# Side-chain swaps in a nanobody against a Sander lucioperca cystatin domain-containing protein

Target sequence: MYYVPATEEIQEICDQVKPQVEKKTGKYYVEFIANEYRRQYGADGINYLIKVHVAETDYIHVEVLQDLKEKVSLINVKEHQTKQSLIVPF

Starting nanobody sequence: EVQLVESGGGLVQPGGSLTLSCAASGFTFIPNVMAWYRQAPGKKRELVAGISDGGLTLYMDSVKGRFTISRDNAKNSVYLQMNSLRAEDTAVYYCAAIVYDGGDSFAYWGQGTLVTVSS

Predicted complex (target, then binder):
């Protein structure tokens, strides 16, 4: 089973990077709801890849690093995704 | 022992075609995602294409319409058909197998195969 629904913890991570996502995309998001995620542990910390629902049929993929000091930062955004779009590191 | 072995790299002229292959062994199940990444000298590694165990694909924008990813789950193999090759496609191409365990993901990598696009 490769679908993992987002939790409150994942939503908190999304909320922390939301301003950075808005700056990068140039958009303001009224809805910003984490739907699905994966995480990968590495030497630099925890890498999260999160599918975020931003409008009725519109999703974005957000890549976040939580470093070894637990600082959360935006790594990348991929816009124009769907509910079914495959999430992998990009 | 998990092992990924890429093949099919080489020198090709601009506009040419090349097929990369990757055989994955040592898995007790088929990987959830297989993917191709590439890295040119002095640049960050980038995702080229990915394919799920159910056949769902994704491509980076610059390769859409030129590259096609496919997989054979029975052989645990993934392929990248590269057409209309350009100089900017020159890179070491890495096969990756991605395995999910709950919310966690684990990536296994091949050693890479060099693709050079030059006149």
């Amino acid at each position: 089973m490769y679908y993992v629904p987002a939790t409150e913890e994942i939503q908190e991570i999304c909320d922390q990077v939301k301003p950075q996502v808005e700056k990068k995309t140039g958009k303001y998001y009224v809805e910003f709801i984490a739907n699905e995620y994966r995480r990968q542990y590495g030497a630099d910390g925890i890498n999260y890849l999160i599918k975020v629902h931003v409008a009725e049929t519109d999703y974005i993929h957000v890549e976040v690093l939580q470093d070894l000091k637990e600082k959360v930062s935006l790594i990348n955004v991929k816009e124009h995704q769907t509910k079914q779009s495959l999430i992998v590191p990009f | 022992e998990v092992q990924l072995v890429e093949s099919g790299g080489g020198l090709v002229q601009p506009g040419g075609s090349l097929t990369l292959s990757c055989a994955a062994s040592g898995f007790t199940f088929i990987p959830n995602v297989m993917a191709w990444y590439r890295q040119a000298p002095g640049k960050k590694r980038e995702l080229v294409a990915g394919i799920s165990d159910g056949g769902l694909t994704l491509y980076m924008d610059s390769v859409k319409g030129r590259f096609t990813i496919s997989r054979d789950n029975a052989k645990n193999s993934v392929y990248l058909q590269m057409n209309s090759l350009r100089a900017e496609d020159t890179a070491v191409y890495y096969c990756a197998a991605i395995v999910y365990d709950g919310g966690d993901s684990f990536a296994y990598w091949g050693q890479g195969t060099l693709v050079t696009v030059s006149s």

The site on this cystatin domain-containing protein centred on a strand, Y37 to Y41, and a loop, L86 to P89. The starting binder's CDR3 hydrogen-bonded to the strand, while CDR1, CDR2 and framework residues met the loop. Numbering is sequential along each chain and follows no antibody scheme.

All structures and outcomes were computed, and none was measured. Each design was built from and compared with the best one so far, called the reference.

## G103→A

Binder G103, in CDR3, shared a backbone hydrogen bond with target R39. In the prediction, the alanine mutant looked like a large improvement, and it became the reference. A103 kept that bond and added packing against target Y37, while binder G102 gained a backbone hydrogen bond to target R38. The methyl group probably filled a small space and steadied a flexible loop.

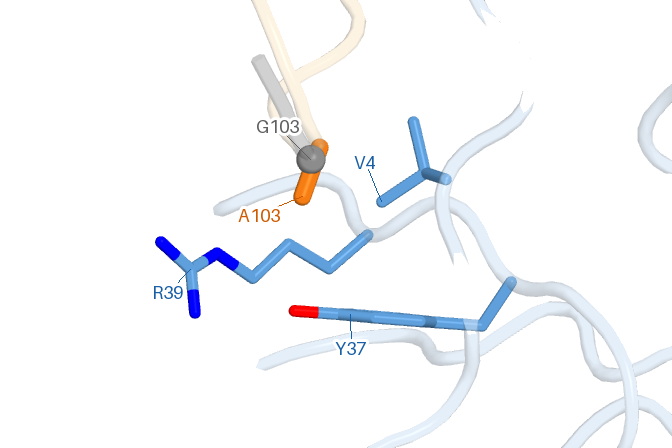
G103→A with target V4, Y37 and R39, showing the old side chain in gray, the new one in orange and target residues in blue. These views use one predicted model apiece and draw its polar contacts as dashes; the discussion ignores those that don't recur across predictions.

## I98→P

Binder I98, in CDR3, only grazed target V88 and P89. The swap sharply decreased predicted affinity and was discarded. The variant could not be placed reliably on the target. Proline restricts the backbone and removes an amide hydrogen, so it may have distorted the base of CDR3.

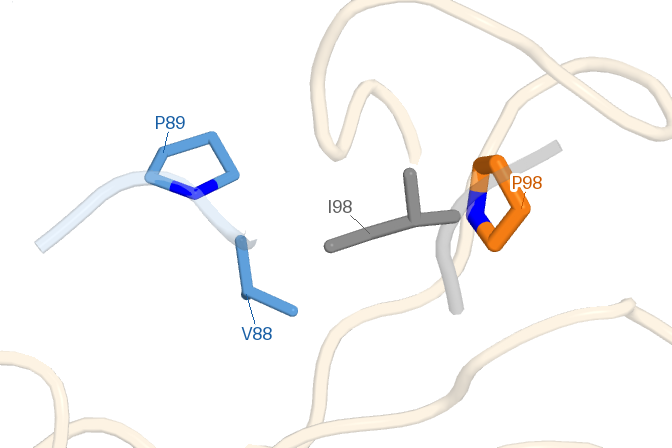
I98→P laid onto the reference pose, with target V88 and P89.

## F106→Q

Binder F106, in CDR3, made marginal contact with target Q40. The variant was predicted to associate about as readily as the reference, which was retained. Q106 had no lasting contact with the target, suggesting that this side chain contributed little to the interface.

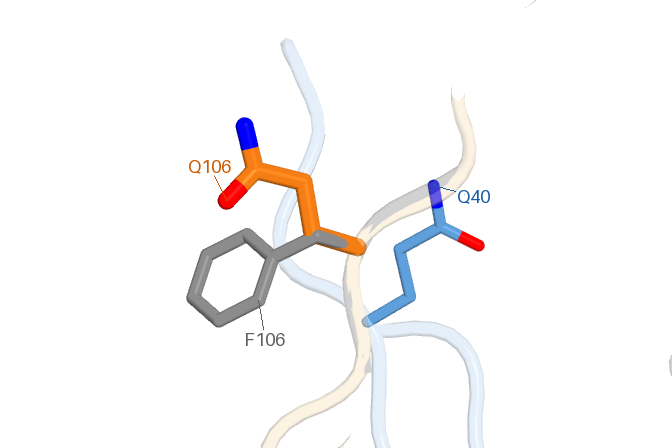
F106→Q with target Q40.

## Y100→D

Binder Y100, in CDR3, lay against target M1 and R38 and hydrogen-bonded to the backbone of target I87. The predicted outcome for engagement was a large loss, and Y100 stayed. No dependable pose emerged. Although aspartate could in principle pair with target R38, it was probably too short to replace the ring's packing and the hydrogen bond.

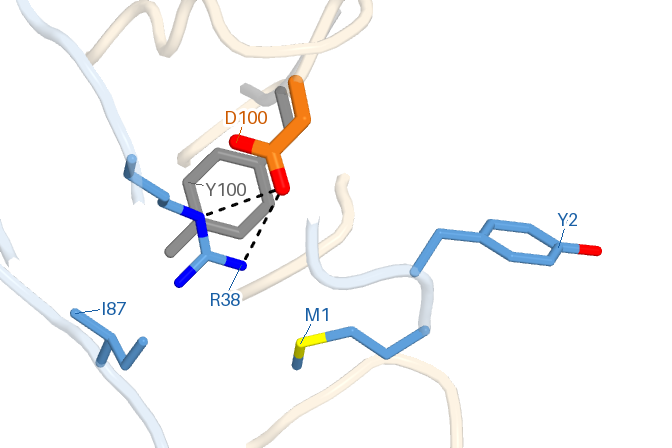
Y100→D with target M1, Y2, R38 and I87.

## V33→E + D104→I

Binder V33, in CDR1, rested on target V88, and binder D104, in CDR3, formed a salt bridge with target R39. Much weaker binding was computed for the pair, which was dropped. The binding pose was uncertain. Placing a charge against a hydrophobic patch and removing a salt bridge were both plausible causes, but their effects could not be separated.

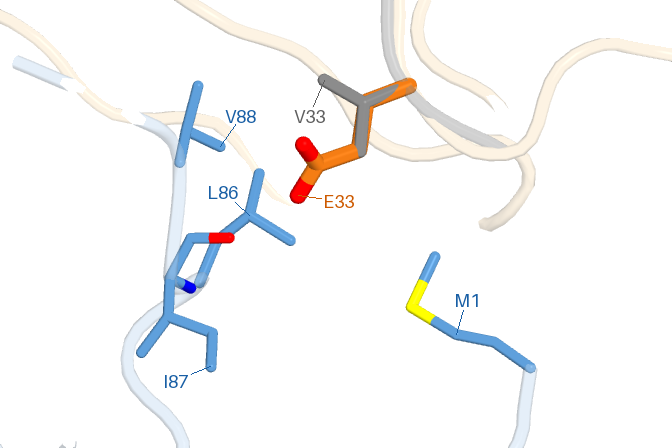
V33→E laid onto the reference pose, with target M1, L86, I87 and V88.

## A103→V

Binder A103 touched target Y37 and bonded to the backbone of target R39. The valine design was predicted to underperform the reference by a wide margin, so alanine remained. V103 kept both interactions and also pressed against target V4 and R39. The added contact may have reflected crowding by a branched side chain in a space suited to a methyl group.

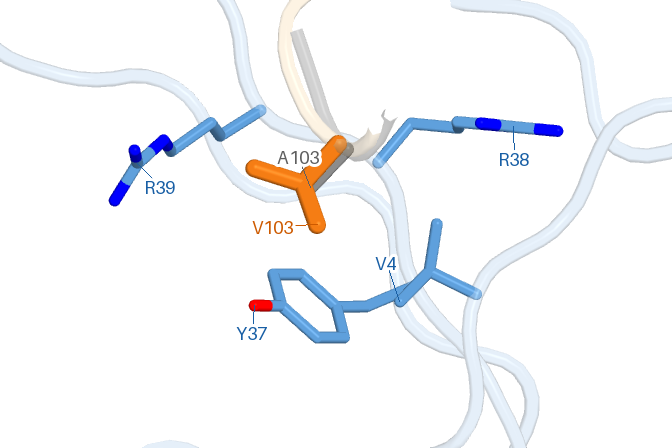
A103→V with target V4, Y37, R38 and R39.

## L56→T + L58→W

In CDR2, binder L56 and L58 both contacted target L86, and L58 also reached target V88. The double mutant looked neutral in the prediction and was not adopted. T56 made no consistent contact, and W58 kept only target L86. Elsewhere, binder D104 and W109 gained packing against target Y41 and P89, respectively, while binder L47, S52 and S105 each lost an interaction. These changes may have cancelled out.

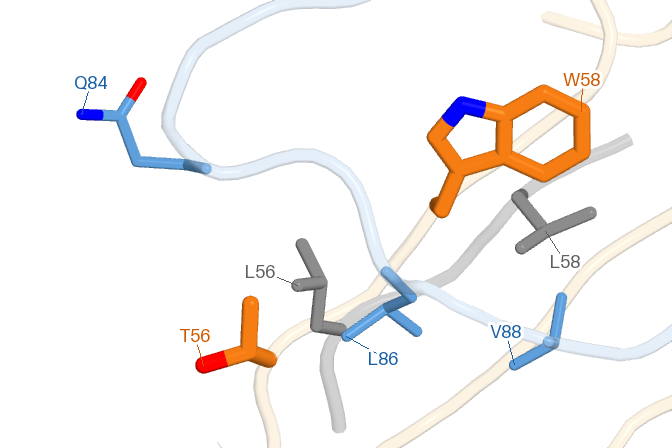
L56→T + L58→W with target Q84, L86 and V88.

## A103→F

Binder A103, which sat against target Y37 and bonded to target R39, was given an aromatic ring. The change greatly decreased modelled affinity and was set aside. F103 preserved both interactions, but binder G102 lost its backbone hydrogen bond to target R38. Accommodating the ring probably shifted the neighbouring backbone.

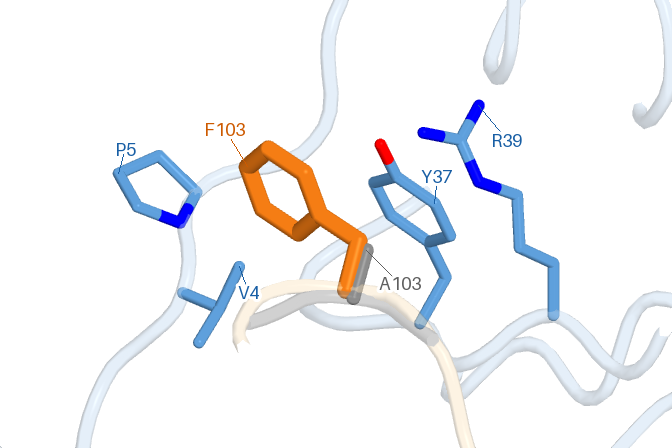
A103→F with target V4, P5, Y37 and R39.

## L58→Q + A107→V

Binder L58 contacted target L86 and V88, while binder A107, in CDR3, just brushed target Q40. The variant was predicted to associate more readily and became the reference. Q58 still lay against target L86 and now hydrogen-bonded to its backbone. Binder V107 met target P89 and binder I98 met target V88, although binder S52 and S105 each lost an interaction. Either the new hydrogen bond or the added packing could have accounted for the gain.

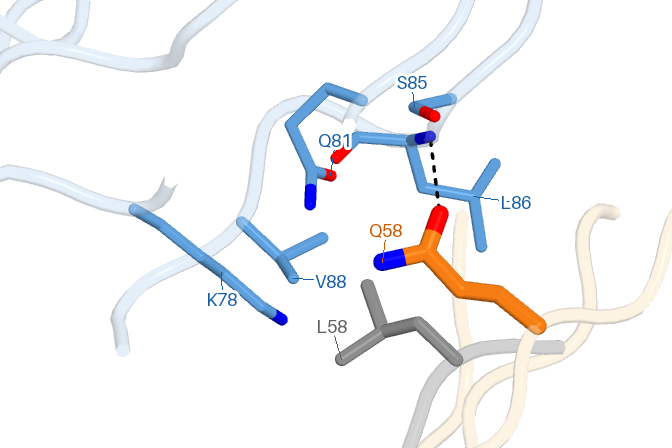
L58→Q with target K78, Q81, S85, L86 and V88.

## A103→L + V107→E

Binder A103 engaged target Y37 and R39, and binder V107 rested on target P89. The computed result for engagement was a large loss, and neither swap was kept. L103 added contacts with target V4 and R39, and E107 hydrogen-bonded to target Q40. Other CDR3 residues gained packing, but binder G102 lost its bond to target R38. Crowding at position 103 would fit the valine and phenylalanine results, though the new charge may also have contributed.

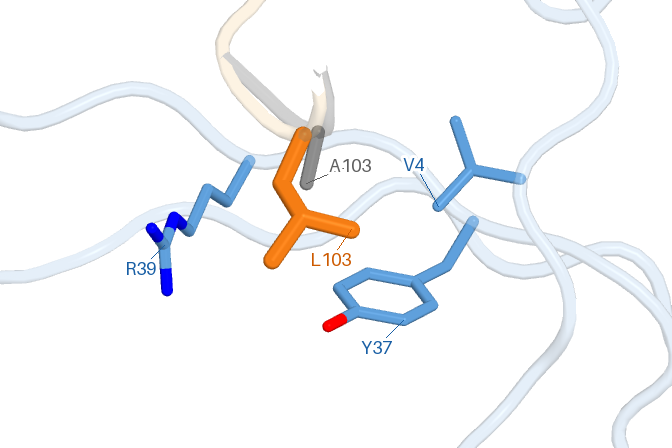
A103→L with target V4, Y37 and R39.

## V107→A

Binder V107, in contact with target P89, was returned to alanine. Essentially unaltered binding was computed, and the reference kept valine. A107 only skimmed target Q40 and P89, while binder S105 and W109 gained packing and binder L56 and I98 lost some. This reversal suggested that L58→Q had supplied most of the earlier pair's benefit.

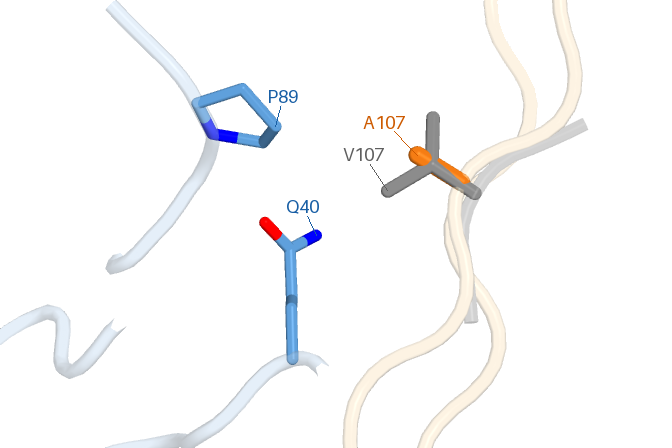
V107→A with target Q40 and P89.

## N32→V + S105→T

Binder N32, in CDR1, scarcely reached target M1, and binder S105, in CDR3, shared a backbone hydrogen bond with target R39. The pair was predicted to underperform the reference and was discarded. V32 had no stable contact, whereas T105 kept the backbone bond and added another hydrogen bond to target R39. Packing also shifted elsewhere, but the contacts did not explain the loss, and neither swap was tested alone.

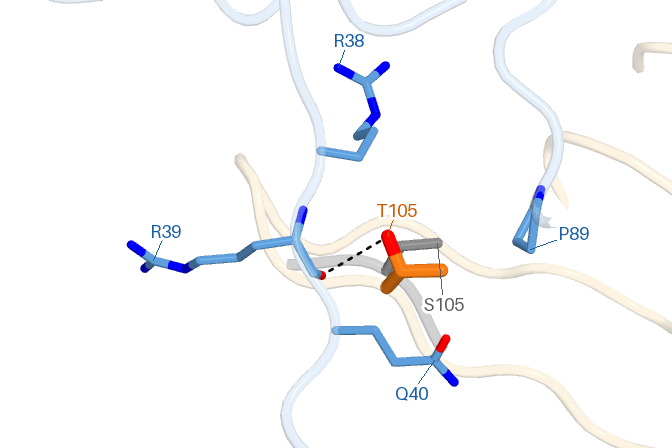
S105→T with target R38, R39, Q40 and P89.

## I51→L + A103→T

Binder I51, in CDR2, lightly touched target L86, and binder A103 engaged target Y37 and R39. As modelled, the mutant looked like a step backward, so the reference stood. L51 remained peripheral, while T103 added packing against target V4 and a hydrogen bond to target R39. Crowding at position 103 was again plausible, perhaps partly offset by that bond, although an effect of L51 could not be excluded.

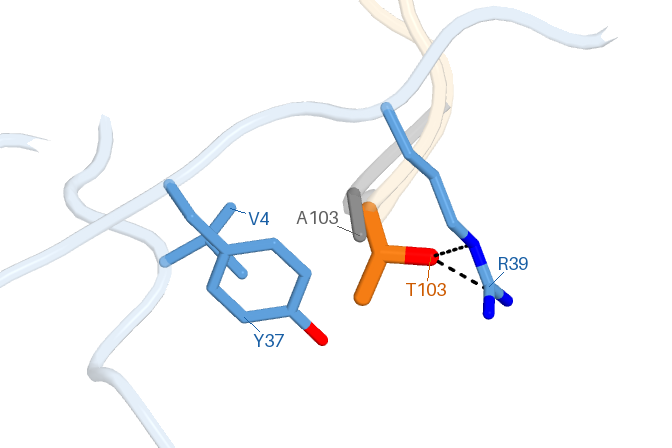
A103→T with target V4, Y37 and R39.

## L56→Y + S105→E

Binder L56 lay against target Q84 and L86, and binder S105 bonded to the backbone of target R39. Together the changes did not appreciably alter predicted affinity and were not carried forward. Y56 covered the same residues as leucine. E105 kept the backbone bond, reached target R38 and hydrogen-bonded to target Q40, but binder G102 lost its bond to target R38, possibly offsetting those gains.

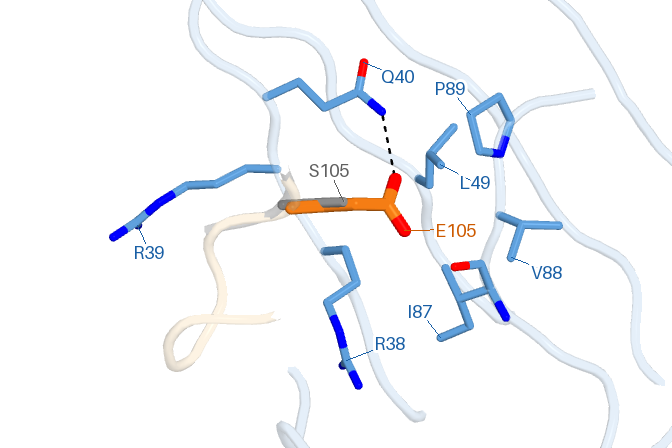
S105→E with target R38, R39, Q40, L49, I87, V88 and P89.

## Q58→E + G102→M

Binder Q58 touched target L86 and hydrogen-bonded to its backbone, while the backbone of binder G102, in CDR3, bonded to target R38. The variant was expected to associate about as readily as the reference, which stayed in place. E58 and M102 reproduced those interactions, although binder V107 lost contact with target P89. Glutamate's similar shape and the backbone role of position 102 probably explained the tolerance.

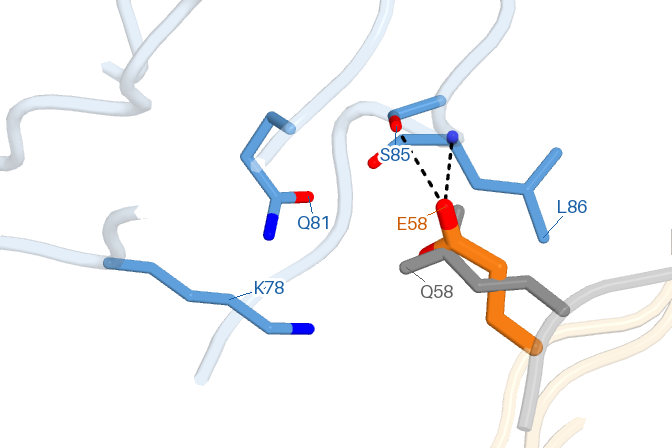
Q58→E with target K78, Q81, S85 and L86.

## S105→L

In the reference, binder S105 engaged the target only through its backbone bond with target R39. The predicted outcome for engagement was an improvement, and this design became the reference. L105 retained the bond and settled against target R38, Q40 and P89. Leucine probably supplied a nonpolar surface spanning the strand and the loop, a contact pattern that neither threonine nor glutamate had produced.

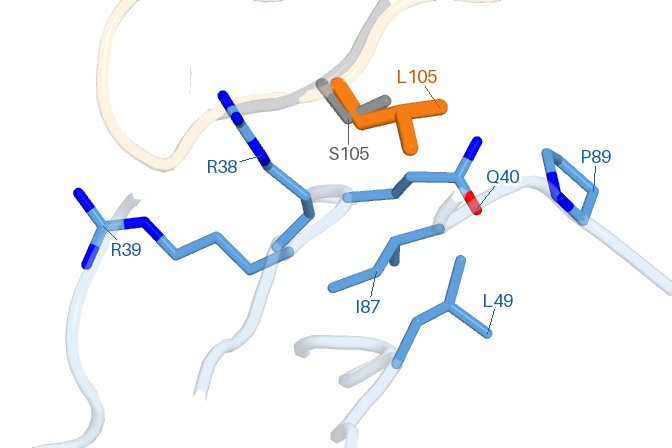
S105→L with target R38, R39, Q40, L49, I87 and P89.

## G102→R

Binder G102 hydrogen-bonded through its backbone to target R38. Computed binding was about the same with arginine, and glycine was retained. R102 made the same bond and added no contact. As with methionine, the side chain probably contributed little to the interface.

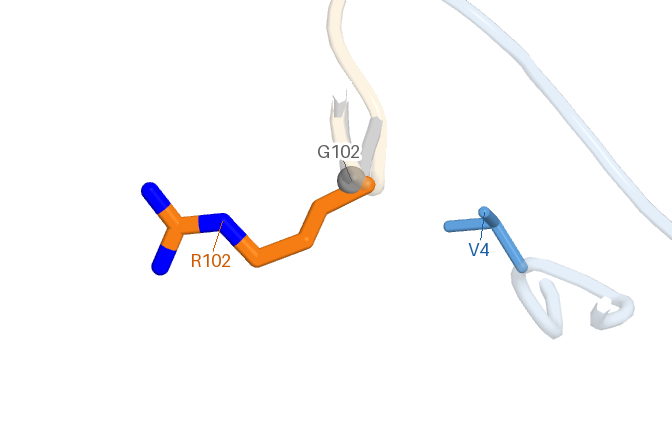
G102→R with target V4.

## The final design and the target's preferences

The best design carried L58→Q + G103→A + S105→L + A107→V. It was predicted to bind far better than the start, and its interface was modelled with confidence.

Final nanobody sequence: EVQLVESGGGLVQPGGSLTLSCAASGFTFIPNVMAWYRQAPGKKRELVAGISDGGLTQYMDSVKGRFTISRDNAKNSVYLQMNSLRAEDTAVYYCAAIVYDGADLFVYWGQGTLVTVSS

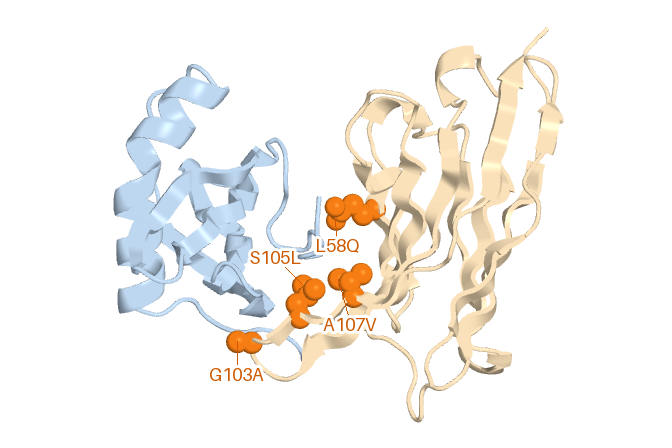
The whole final complex, with the target in pale blue, the binder in pale orange and side chains that differ from the start as orange spheres.

Along the target strand, the predictions favored a CDR3 anchored by backbone hydrogen bonds, from binder position 102 to target R38 and from positions 103 and 105 to target R39. Position 103 did best with alanine against target Y37. Glycine fared much worse, and every design with a larger residue there lost ground, even when it added contacts. Position 105 instead rewarded leucine, which reached across to target P89. The predictions also favored keeping aromatic binder Y100, which linked target R38 and I87.

At the target loop, the favored arrangement combined hydrophobic packing with hydrogen bonds to the backbone. Binder V33, L47 and I98 covered target V88, while binder Q58 and framework Y37 bonded to the backbones of target L86 and P89, respectively. Hydrophobic V33 and acidic D104, the partner of target R39, appeared worth keeping in the binder, although they were only changed together.

Binder positions 56, 102 and 106 tolerated the swaps tried, and position 107 accepted alanine or valine. The predictions argued most clearly against proline at 98, aspartate at 100 and side chains bulkier than alanine at 103.